# Exploring a minibinder interface with a beetle SKP1 protein

The target is the SKP1 component POZ domain-containing protein of the beetle Henosepilachna vigintioctopunctata.

Target sequence: MQYNSHFIVIKMPQMKLQSSDGKIFEVDMKIAKCSAFIKVILEDLGFVGQEGEGFPLSNVKSDTLEKVIKWATHHQDDPILTQNHYIYGKKRVMCIWDAEFLKENQDFLLDLMAAANYLDMKNLFDLTCEAYHQQYQDDNA

Starting minibinder, 79 residues: MVEIFKELLMSSPSAKDFFKALAQAIKSSDVDDEEAIEALEEMIKEIKKNGGNNVDKKEIVAFLQLIIKVLKKRMKKKQ

Folding the sequences together gives this model.
Amino acid sequence: MQYNSHFIVIKMPQMKLQSSDGKIFEVDMKIAKCSAFIKVILEDLGFVGQEGEGFPLSNVKSDTLEKVIKWATHHQDDPILTQNHYIYGKKRVMCIWDAEFLKENQDFLLDLMAAANYLDMKNLFDLTCEAYHQQYQDDNA
Amino acid sequence: MVEIFKELLMSSPSAKDFFKALAQAIKSSDVDDEEAIEALEEMIKEIKKNGGNNVDKKEIVAFLQLIIKVLKKRMKKKQ
């Protein structure tokens, strides 16, 4: 008689992020490391992600952080070339998912832009910066 | 050691830059974890003693407290 365990649960390492209003988000470390700021701190300190109330994000409110996590979750497996908003100085075409993400979160563009800048998430920053600039031009047309 | 960390704080253009510099300094094999913990605890005391409910001060204290917890856990693993 042979036993095959087909219930090997592969748990992705998770870490806690604490928003400025105190909400705790548990996210996969791979998703959290989409933030270059978080990635550098984790790698230099050897932070394993569960200490205390988590990694403090004092400049990011919980509703904004939720949206950042949603965006990062979708893009976590993007190839390096598609993660760049600009290639050789040319603006890349916005994918449908990002367009819908921006449409759903129009009221958060400035918050998302500020969060992306703090977290060193260049692609999200460029995306929201362009969307905000487009919105301003449309309002004045 | 506390003087080194204070110089990092004063020379950093933002709290985020300070946190990166501090993390890198602690990564160095020259830094003893127990001495780093003591220095960070002294920094927290001085920040709180100087008063004020400055948003930057709360951010810095929260991050320093996180680092202290990480270092204490790292010391237990070495035993």

The target's site combines hydrophobic residues from a helix (Phe37, Ile41, Leu42, Leu45) and a loop (Phe47, Phe55, Pro56) with Tyr118 and the acidic Asp44, Glu51, Glu53 and Asp120. The binder meets it with helices 2 and 4.

All structures here are computer models, and the binding effects are predicted from them, not measured. Each mutant is built on and compared with the running best, initially the starting design. Substitutions are always in the binder.

## The charged side of helix 2

The first mutant is Lys20Arg + Met43Leu. Lys20 rests against target Phe37 and forms a salt bridge with target Asp120, while Met43, in helix 3, has no lasting target contact. The predicted effect is negative. Arg20 keeps the same partners and Leu43 stays off the interface, so the contacts do not explain the decline.

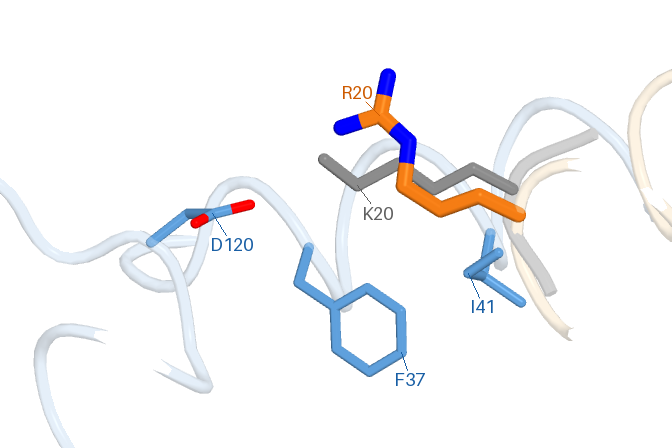
Lys20Arg near target Phe37 and Asp120, with the old side chain gray, the new one orange and target residues blue. Throughout, dashed lines are the polar contacts of just the one model drawn; the text follows the consensus of the predictions, so the two can differ.

Next comes Lys16Gln + Lys27Glu + Arg74Asn. Lys16 touches target Phe37 and Tyr118, hydrogen-bonds to the backbone of target Asn117 and Tyr118, and pairs with target Asp120. Lys27 pairs with target Asp44, and Arg74 grazes target Leu45. The mutant severely underperforms in silico and cannot be placed reliably. Removing positive charges beside target acids, and adding a negative one, probably contributes.

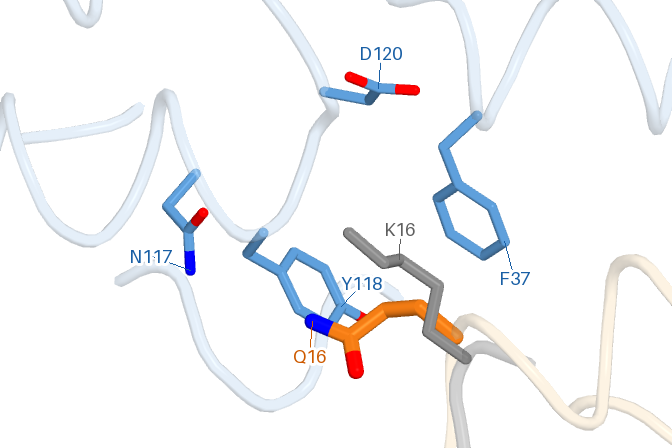
Lys16Gln beside target Phe37, Asn117, Tyr118 and Asp120.

## The hydrophobic center and its edges

In Phe19Met + Phe63Asn + Leu66Ile, the original residues all cover nonpolar surface: Phe19 meets target Phe37, Phe63 target Ile41, Phe55 and Pro56, and Leu66 target Phe47, Phe55 and Pro56. The predicted effect is strongly negative, with no trustworthy arrangement of the complex. Small, polar asparagine seems ill suited here, though its effect is not isolated.

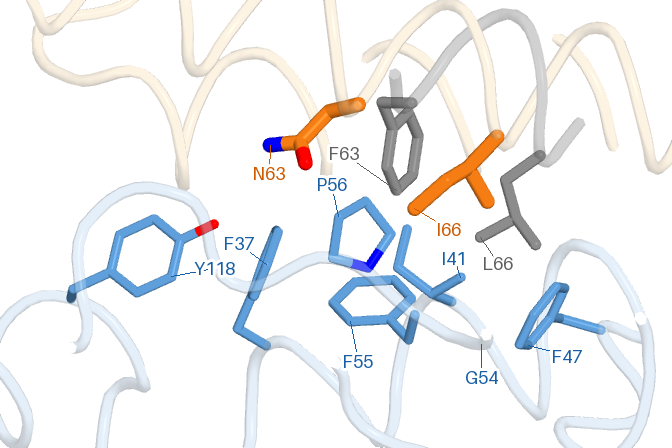
Leu66Ile and Phe63Asn among target Ile41, Phe47, Phe55 and Pro56.

Ala23Arg + Glu59Arg replaces an alanine lying against target Leu45 and a glutamate that touches target Ser58 and hydrogen-bonds to target Tyr118. It underperforms by a wide margin in silico, and its docking is uncertain. Arginine may crowd position 23, and it cannot accept a hydrogen bond as glutamate does.

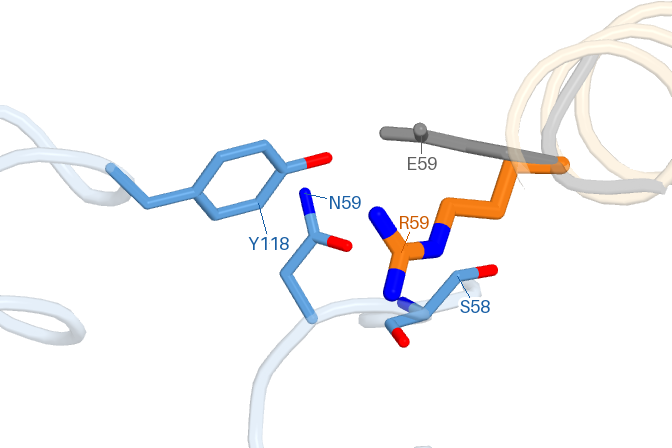
Glu59Arg, overlaid on the earlier pose, near target Ser58, Asn59 and Tyr118.

Phe63Trp + Arg74Met changes the ring facing target Ile41, Phe55 and Pro56, along with the arginine skimming target Leu45. A large negative effect is predicted. No dependable pose emerges, but one possibility is that tryptophan is too bulky for position 63.

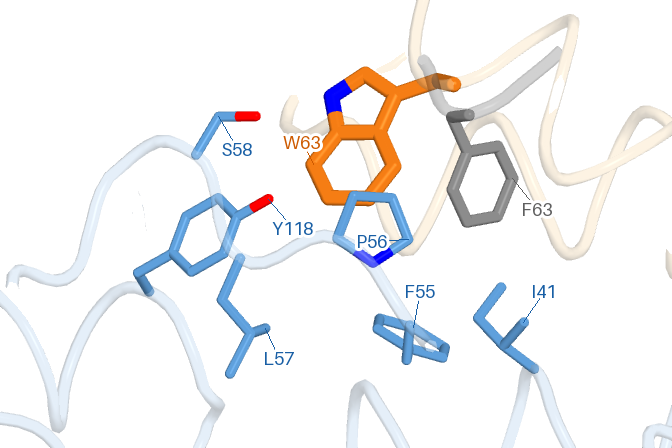
Phe63Trp, overlaid on the earlier pose, with target Ile41, Phe55 and Pro56.

Leu66Asn + Lys73Ser alters the leucine on the target's hydrophobic loop residues and a lysine that touches target Val48 and salt-bridges target Glu51. This pair underperforms in silico. Asn66 retains only target Phe55, Ser73 hydrogen-bonds to target Glu51, and the binder shifts, rearranging its Lys16 contacts. Reduced nonpolar coverage and the lost charge pair are both plausible causes.

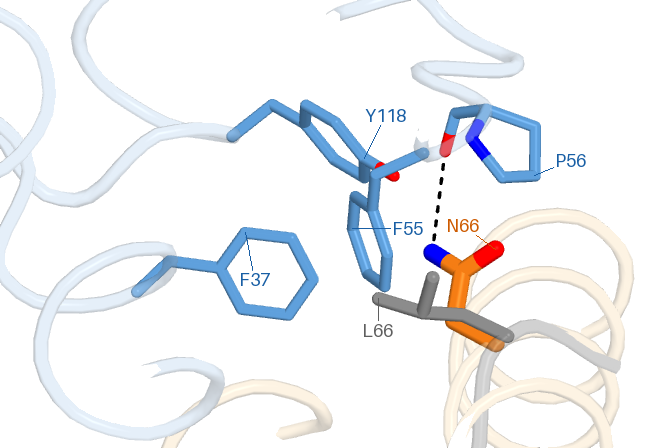
Leu66Asn near target Phe55 and Pro56, with the old binder overlaid on the new pose.

Lys20Met + Val70Ser + Arg74Tyr involves the lysine beside target Phe37 and Asp120, a valine against target Phe47 and Glu51, and the arginine near target Leu45. The predicted effect is sharply negative, and the binder's placement is unresolved. Methionine cannot form a salt bridge and serine offers little hydrophobic surface, either of which could matter.

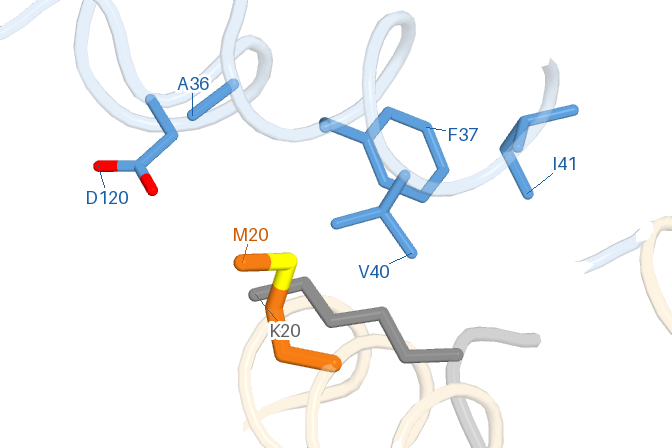
Lys20Met alongside target Phe37, Val40, Ile41 and Asp120.

Lys27Arg + Glu59Ala + Leu66Ala changes the respective partners of target Asp44, of target Ser58 and Tyr118, and of target Phe47, Phe55 and Pro56. In silico it greatly underperforms, yielding no reliable complex. Since arginine preserves the charge, the shortened side chains are the likelier cause.

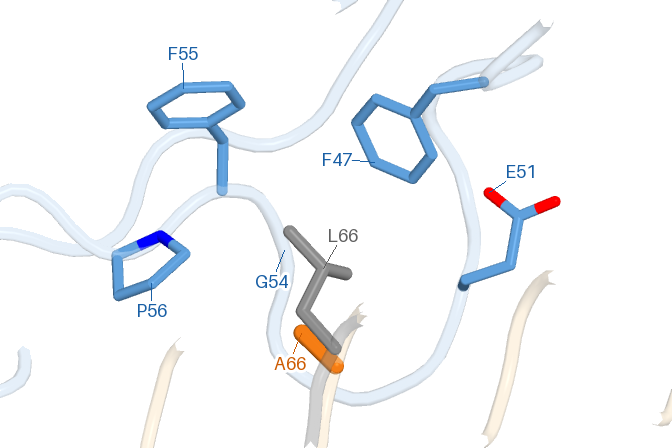
Leu66Ala, overlaid on the earlier pose, with target Phe47, Phe55 and Pro56.

Lys20Arg + Leu66Trp + Lys69Asp revisits the lysine at target Asp120 and the leucine on the target loop, adding a position that brushes target Gly52. The predicted effect is strongly positive, and this mutant becomes the running best, carrying all three substitutions forward.

Trp66 keeps leucine's partners and also reaches target Ile41, Leu42, Leu45 and Glu53. Arg20 keeps lysine's contacts, while Asp69 only skims the loop. Elsewhere, binder Ala23 gains target Ile41, and binder Lys73 gains target Gln50 but loses its salt bridge. The broad indole ring, spanning the target's helix and loop, is the likeliest source of the gain, although it is not tested alone.

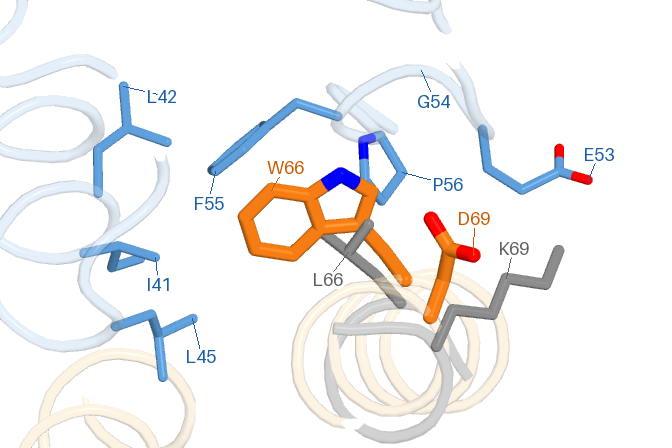
Leu66Trp and Lys69Asp with target Ile41, Leu42, Leu45, Glu53 and Phe55.

## Along the target helix

Arg20Phe + Ala23Glu + Lys77Arg replaces the arginine at target Phe37 and Asp120, the alanine on target Ile41 and Leu45, and a lysine grazing target Val48 and Gln50. It underperforms heavily in silico. Phe20 touches target Phe37, Val40 and Ile41 but forms no salt bridge, Glu23 sits close to target Asp44, and binder Ile26 loses target Leu45. Lost attraction and added repulsion probably outweigh the new packing.

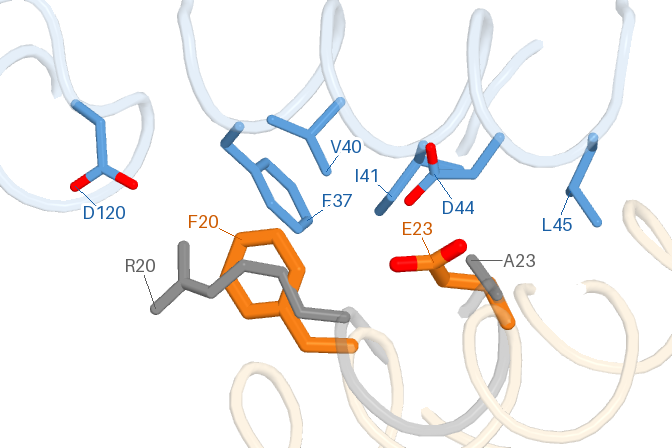
Arg20Phe and Ala23Glu facing target Phe37, Asp44, Leu45 and Asp120.

In Lys27Leu + Glu59Gln, the original lysine pairs with target Asp44, and the glutamate now hydrogen-bonds to target Asn59 and Tyr118. The predicted effect is large and negative. The binder shifts, putting Leu27 against target Phe47, while Gln59 touches those same partners without hydrogen bonds and binder Arg20 loses its salt bridge. These polar links may help hold the helices in register.

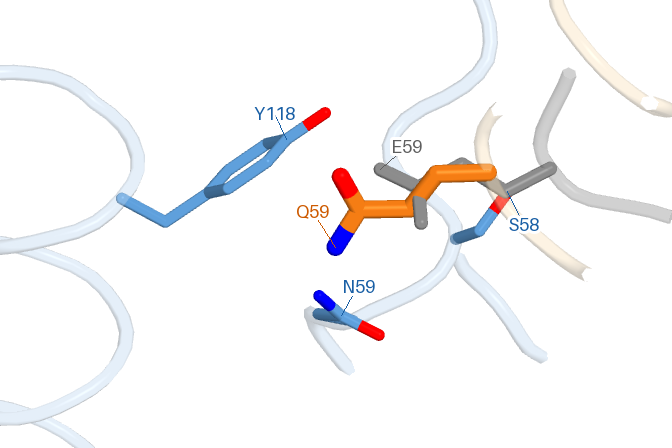
Glu59Gln beside target Ser58, Asn59 and Tyr118.

Phe19Tyr + Ile67Ser modifies the ring on target Phe37 and an isoleucine lightly touching target Leu45. The mutant underperforms in silico. Its contacts are unchanged and offer no explanation, though placing hydroxyls in nonpolar surroundings could be costly.

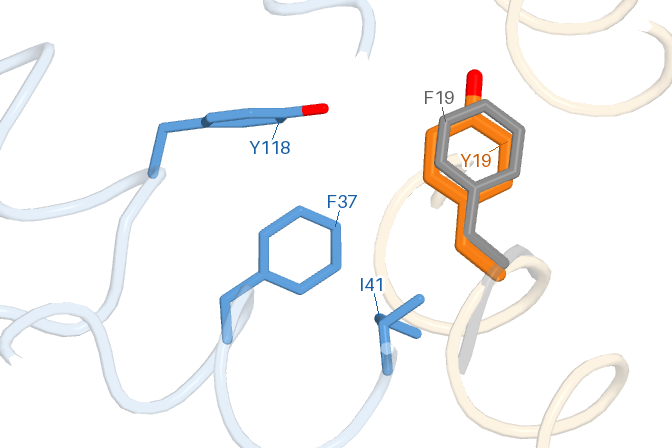
Phe19Tyr near target Phe37, Ile41 and Tyr118.

Ala23Phe + Lys73His + Arg74Val acts on the alanine against target Ile41 and Leu45, the lysine at target Gln50 and Glu51, and the arginine grazing target Leu45. A strongly negative effect is predicted. The binder docks differently, with Phe23 and Val74 on target Phe47 and His73 on target Phe55 and Pro56. As with arginine earlier, position 23 may lack room for a large side chain.

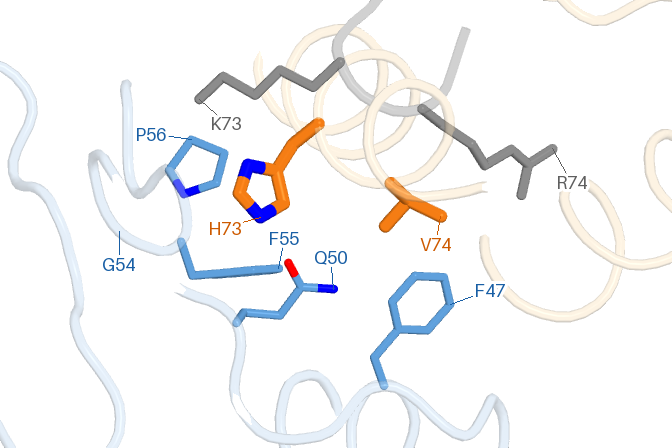
Lys73His and Arg74Val near target Phe47, Phe55 and Pro56, with the old binder overlaid on the new pose.

Phe19Leu + Trp66Ile + Ile67Val exchanges the ring on target Phe37, the tryptophan spanning helix and loop, and the isoleucine near target Leu45. It underperforms greatly in silico. Leu19 adds target Ile41 and Phe55, and Val67 settles against target Leu45, but Ile66 reaches only target Phe47, Phe55 and Pro56. Binder Ala23, Glu59 and Ala62 also lose contacts. This supports the inference that tryptophan's reach matters.

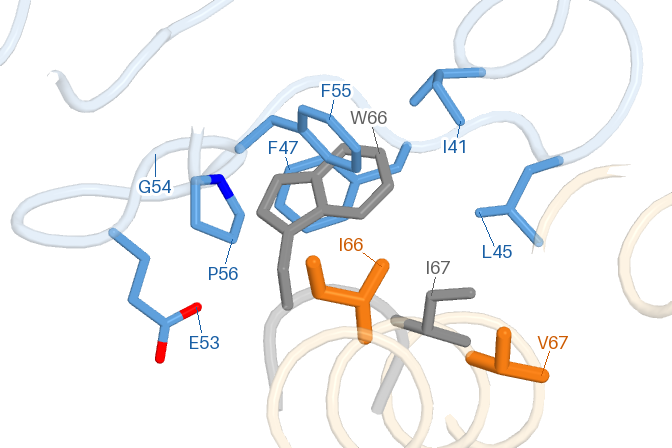
Trp66Ile and Ile67Val among target Ile41, Leu45, Phe47 and Phe55.

Asp30Gly + Ile67Val changes a binder loop residue with no persistent target contact and, again, the isoleucine near target Leu45. This mutant outperforms the running best in silico and takes its place, with both substitutions retained. Val67 rests against target Leu45, Gly30 stays off the interface, and binder Asp69 now lies near the like-charged target Glu53. Snugger packing or a more relaxed loop could be responsible, but the two cannot be separated.

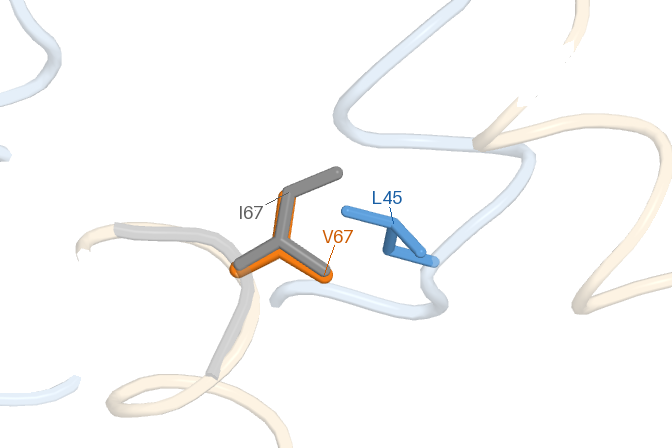
Ile67Val next to target Leu45.

## The target loop

In Gln24Glu + Asp69Glu + Lys73Gln, the original glutamine skims target Asp44, the aspartate abuts target Glu53, and the lysine lies along target Gln50, Glu51 and Gly52. The predicted effect is about neutral, so the running best stays. Glu69 and Gln73 hydrogen-bond to the backbone of target Glu53 and Glu51, respectively, while binder Trp66 loses its packing and backbone hydrogen bond with target Glu53. Gains and losses may cancel.

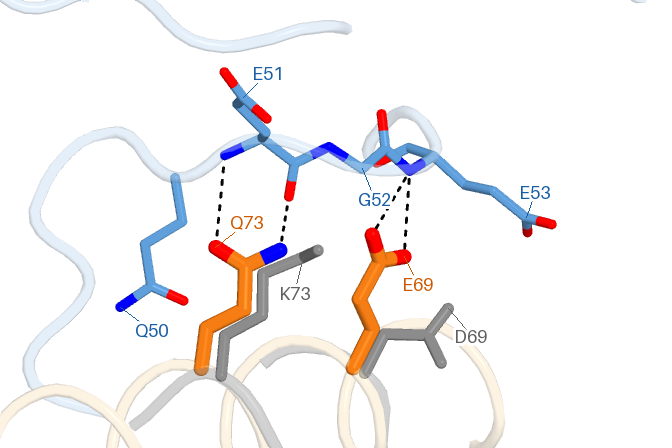
Lys73Gln and Asp69Glu along target Gln50, Glu51, Gly52 and Glu53.

Ala62Phe + Trp66His replaces an alanine on target Pro56 and the tryptophan bridging the target's helix and loop. In silico the pair underperforms drastically, with no credible placement. Phenylalanine may crowd the loop, while the smaller, more polar histidine probably covers less hydrophobic surface.

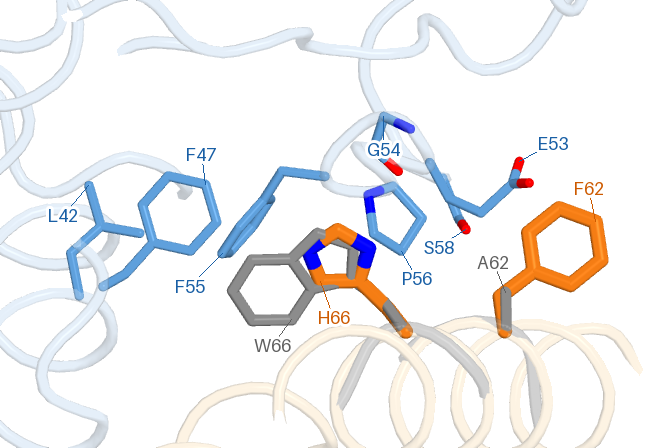
Trp66His and Ala62Phe, overlaid on the earlier pose, with target Leu42, Phe47, Phe55 and Pro56.

## Around target Phe37 and Asp120

Lys16Phe + Phe19Tyr changes neighbors of target Phe37, of which the lysine also bonds to target Asp120 and the nearby backbone. The predicted effect is strongly negative. Both new rings touch target Phe37, and Phe16 still meets target Tyr118, but the salt bridge and hydrogen bonds disappear. Packing apparently cannot replace them, though Tyr19 may share the blame.

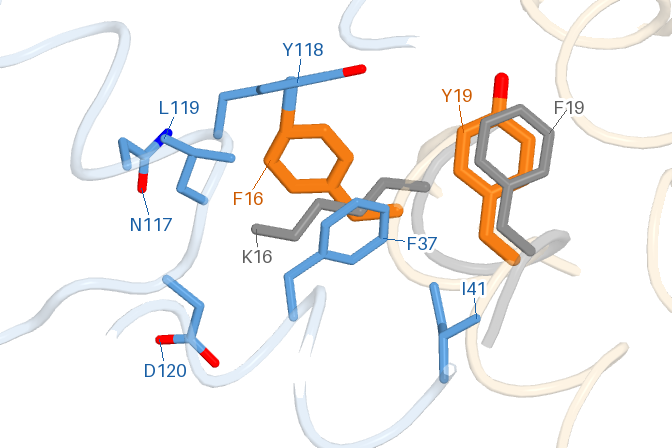
Lys16Phe and Phe19Tyr with target Phe37, Asn117, Tyr118 and Asp120.

Phe19Ala + Arg20Ala + Val67Lys alters the ring on target Phe37, the arginine paired with target Asp120, and the valine on target Leu45. It underperforms by a large margin in silico, leaving the pose undetermined. Lost packing, a lost salt bridge and a charge beside leucine could each contribute.

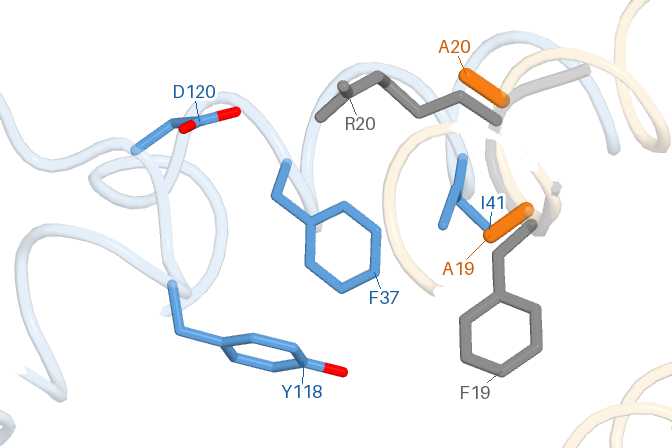
Phe19Ala and Arg20Ala, overlaid on the earlier pose, near target Phe37 and Asp120.

## The whole interface

The overall best design carries Lys20Arg + Asp30Gly + Leu66Trp + Ile67Val + Lys69Asp. It far outperforms the starting design in silico, and its interface is predicted with confidence.

Its sequence: MVEIFKELLMSSPSAKDFFRALAQAIKSSGVDDEEAIEALEEMIKEIKKNGGNNVDKKEIVAFLQWVIDVLKKRMKKKQ

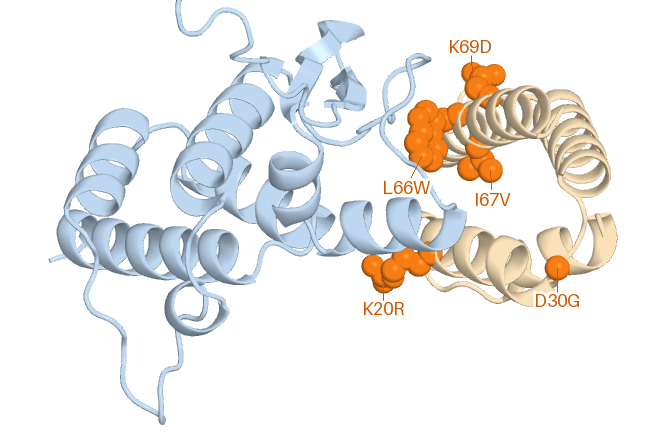
The final complex, with the target pale blue, the binder pale orange and side chains that differ from the start as orange spheres.

The predictions favor a binder with a hydrophobic center, led by tryptophan at 66 reaching both the target's helix and its loop. Around it sit phenylalanines at binder positions 19 and 63, aliphatic residues at 26, 67 and 70, and small alanines at 23 and 62.

At the edges, they favor positive side chains facing target acids: binder Lys16 and arginine or lysine at 20 for target Asp120, and binder Lys27 for target Asp44. Binder Glu59 supplies hydrogen bonds to target Asn59 and Tyr118, while binder positions 69 and 73 appear to tolerate some polar alternatives.

The predictions argue against bulk at binder positions 23 and 62, tryptophan at 63, smaller residues at 66, polar side chains in the hydrophobic center, and removing the charges at 16, 20, 27 or 59. Because every mutant combines substitutions, each of these preferences remains an inference.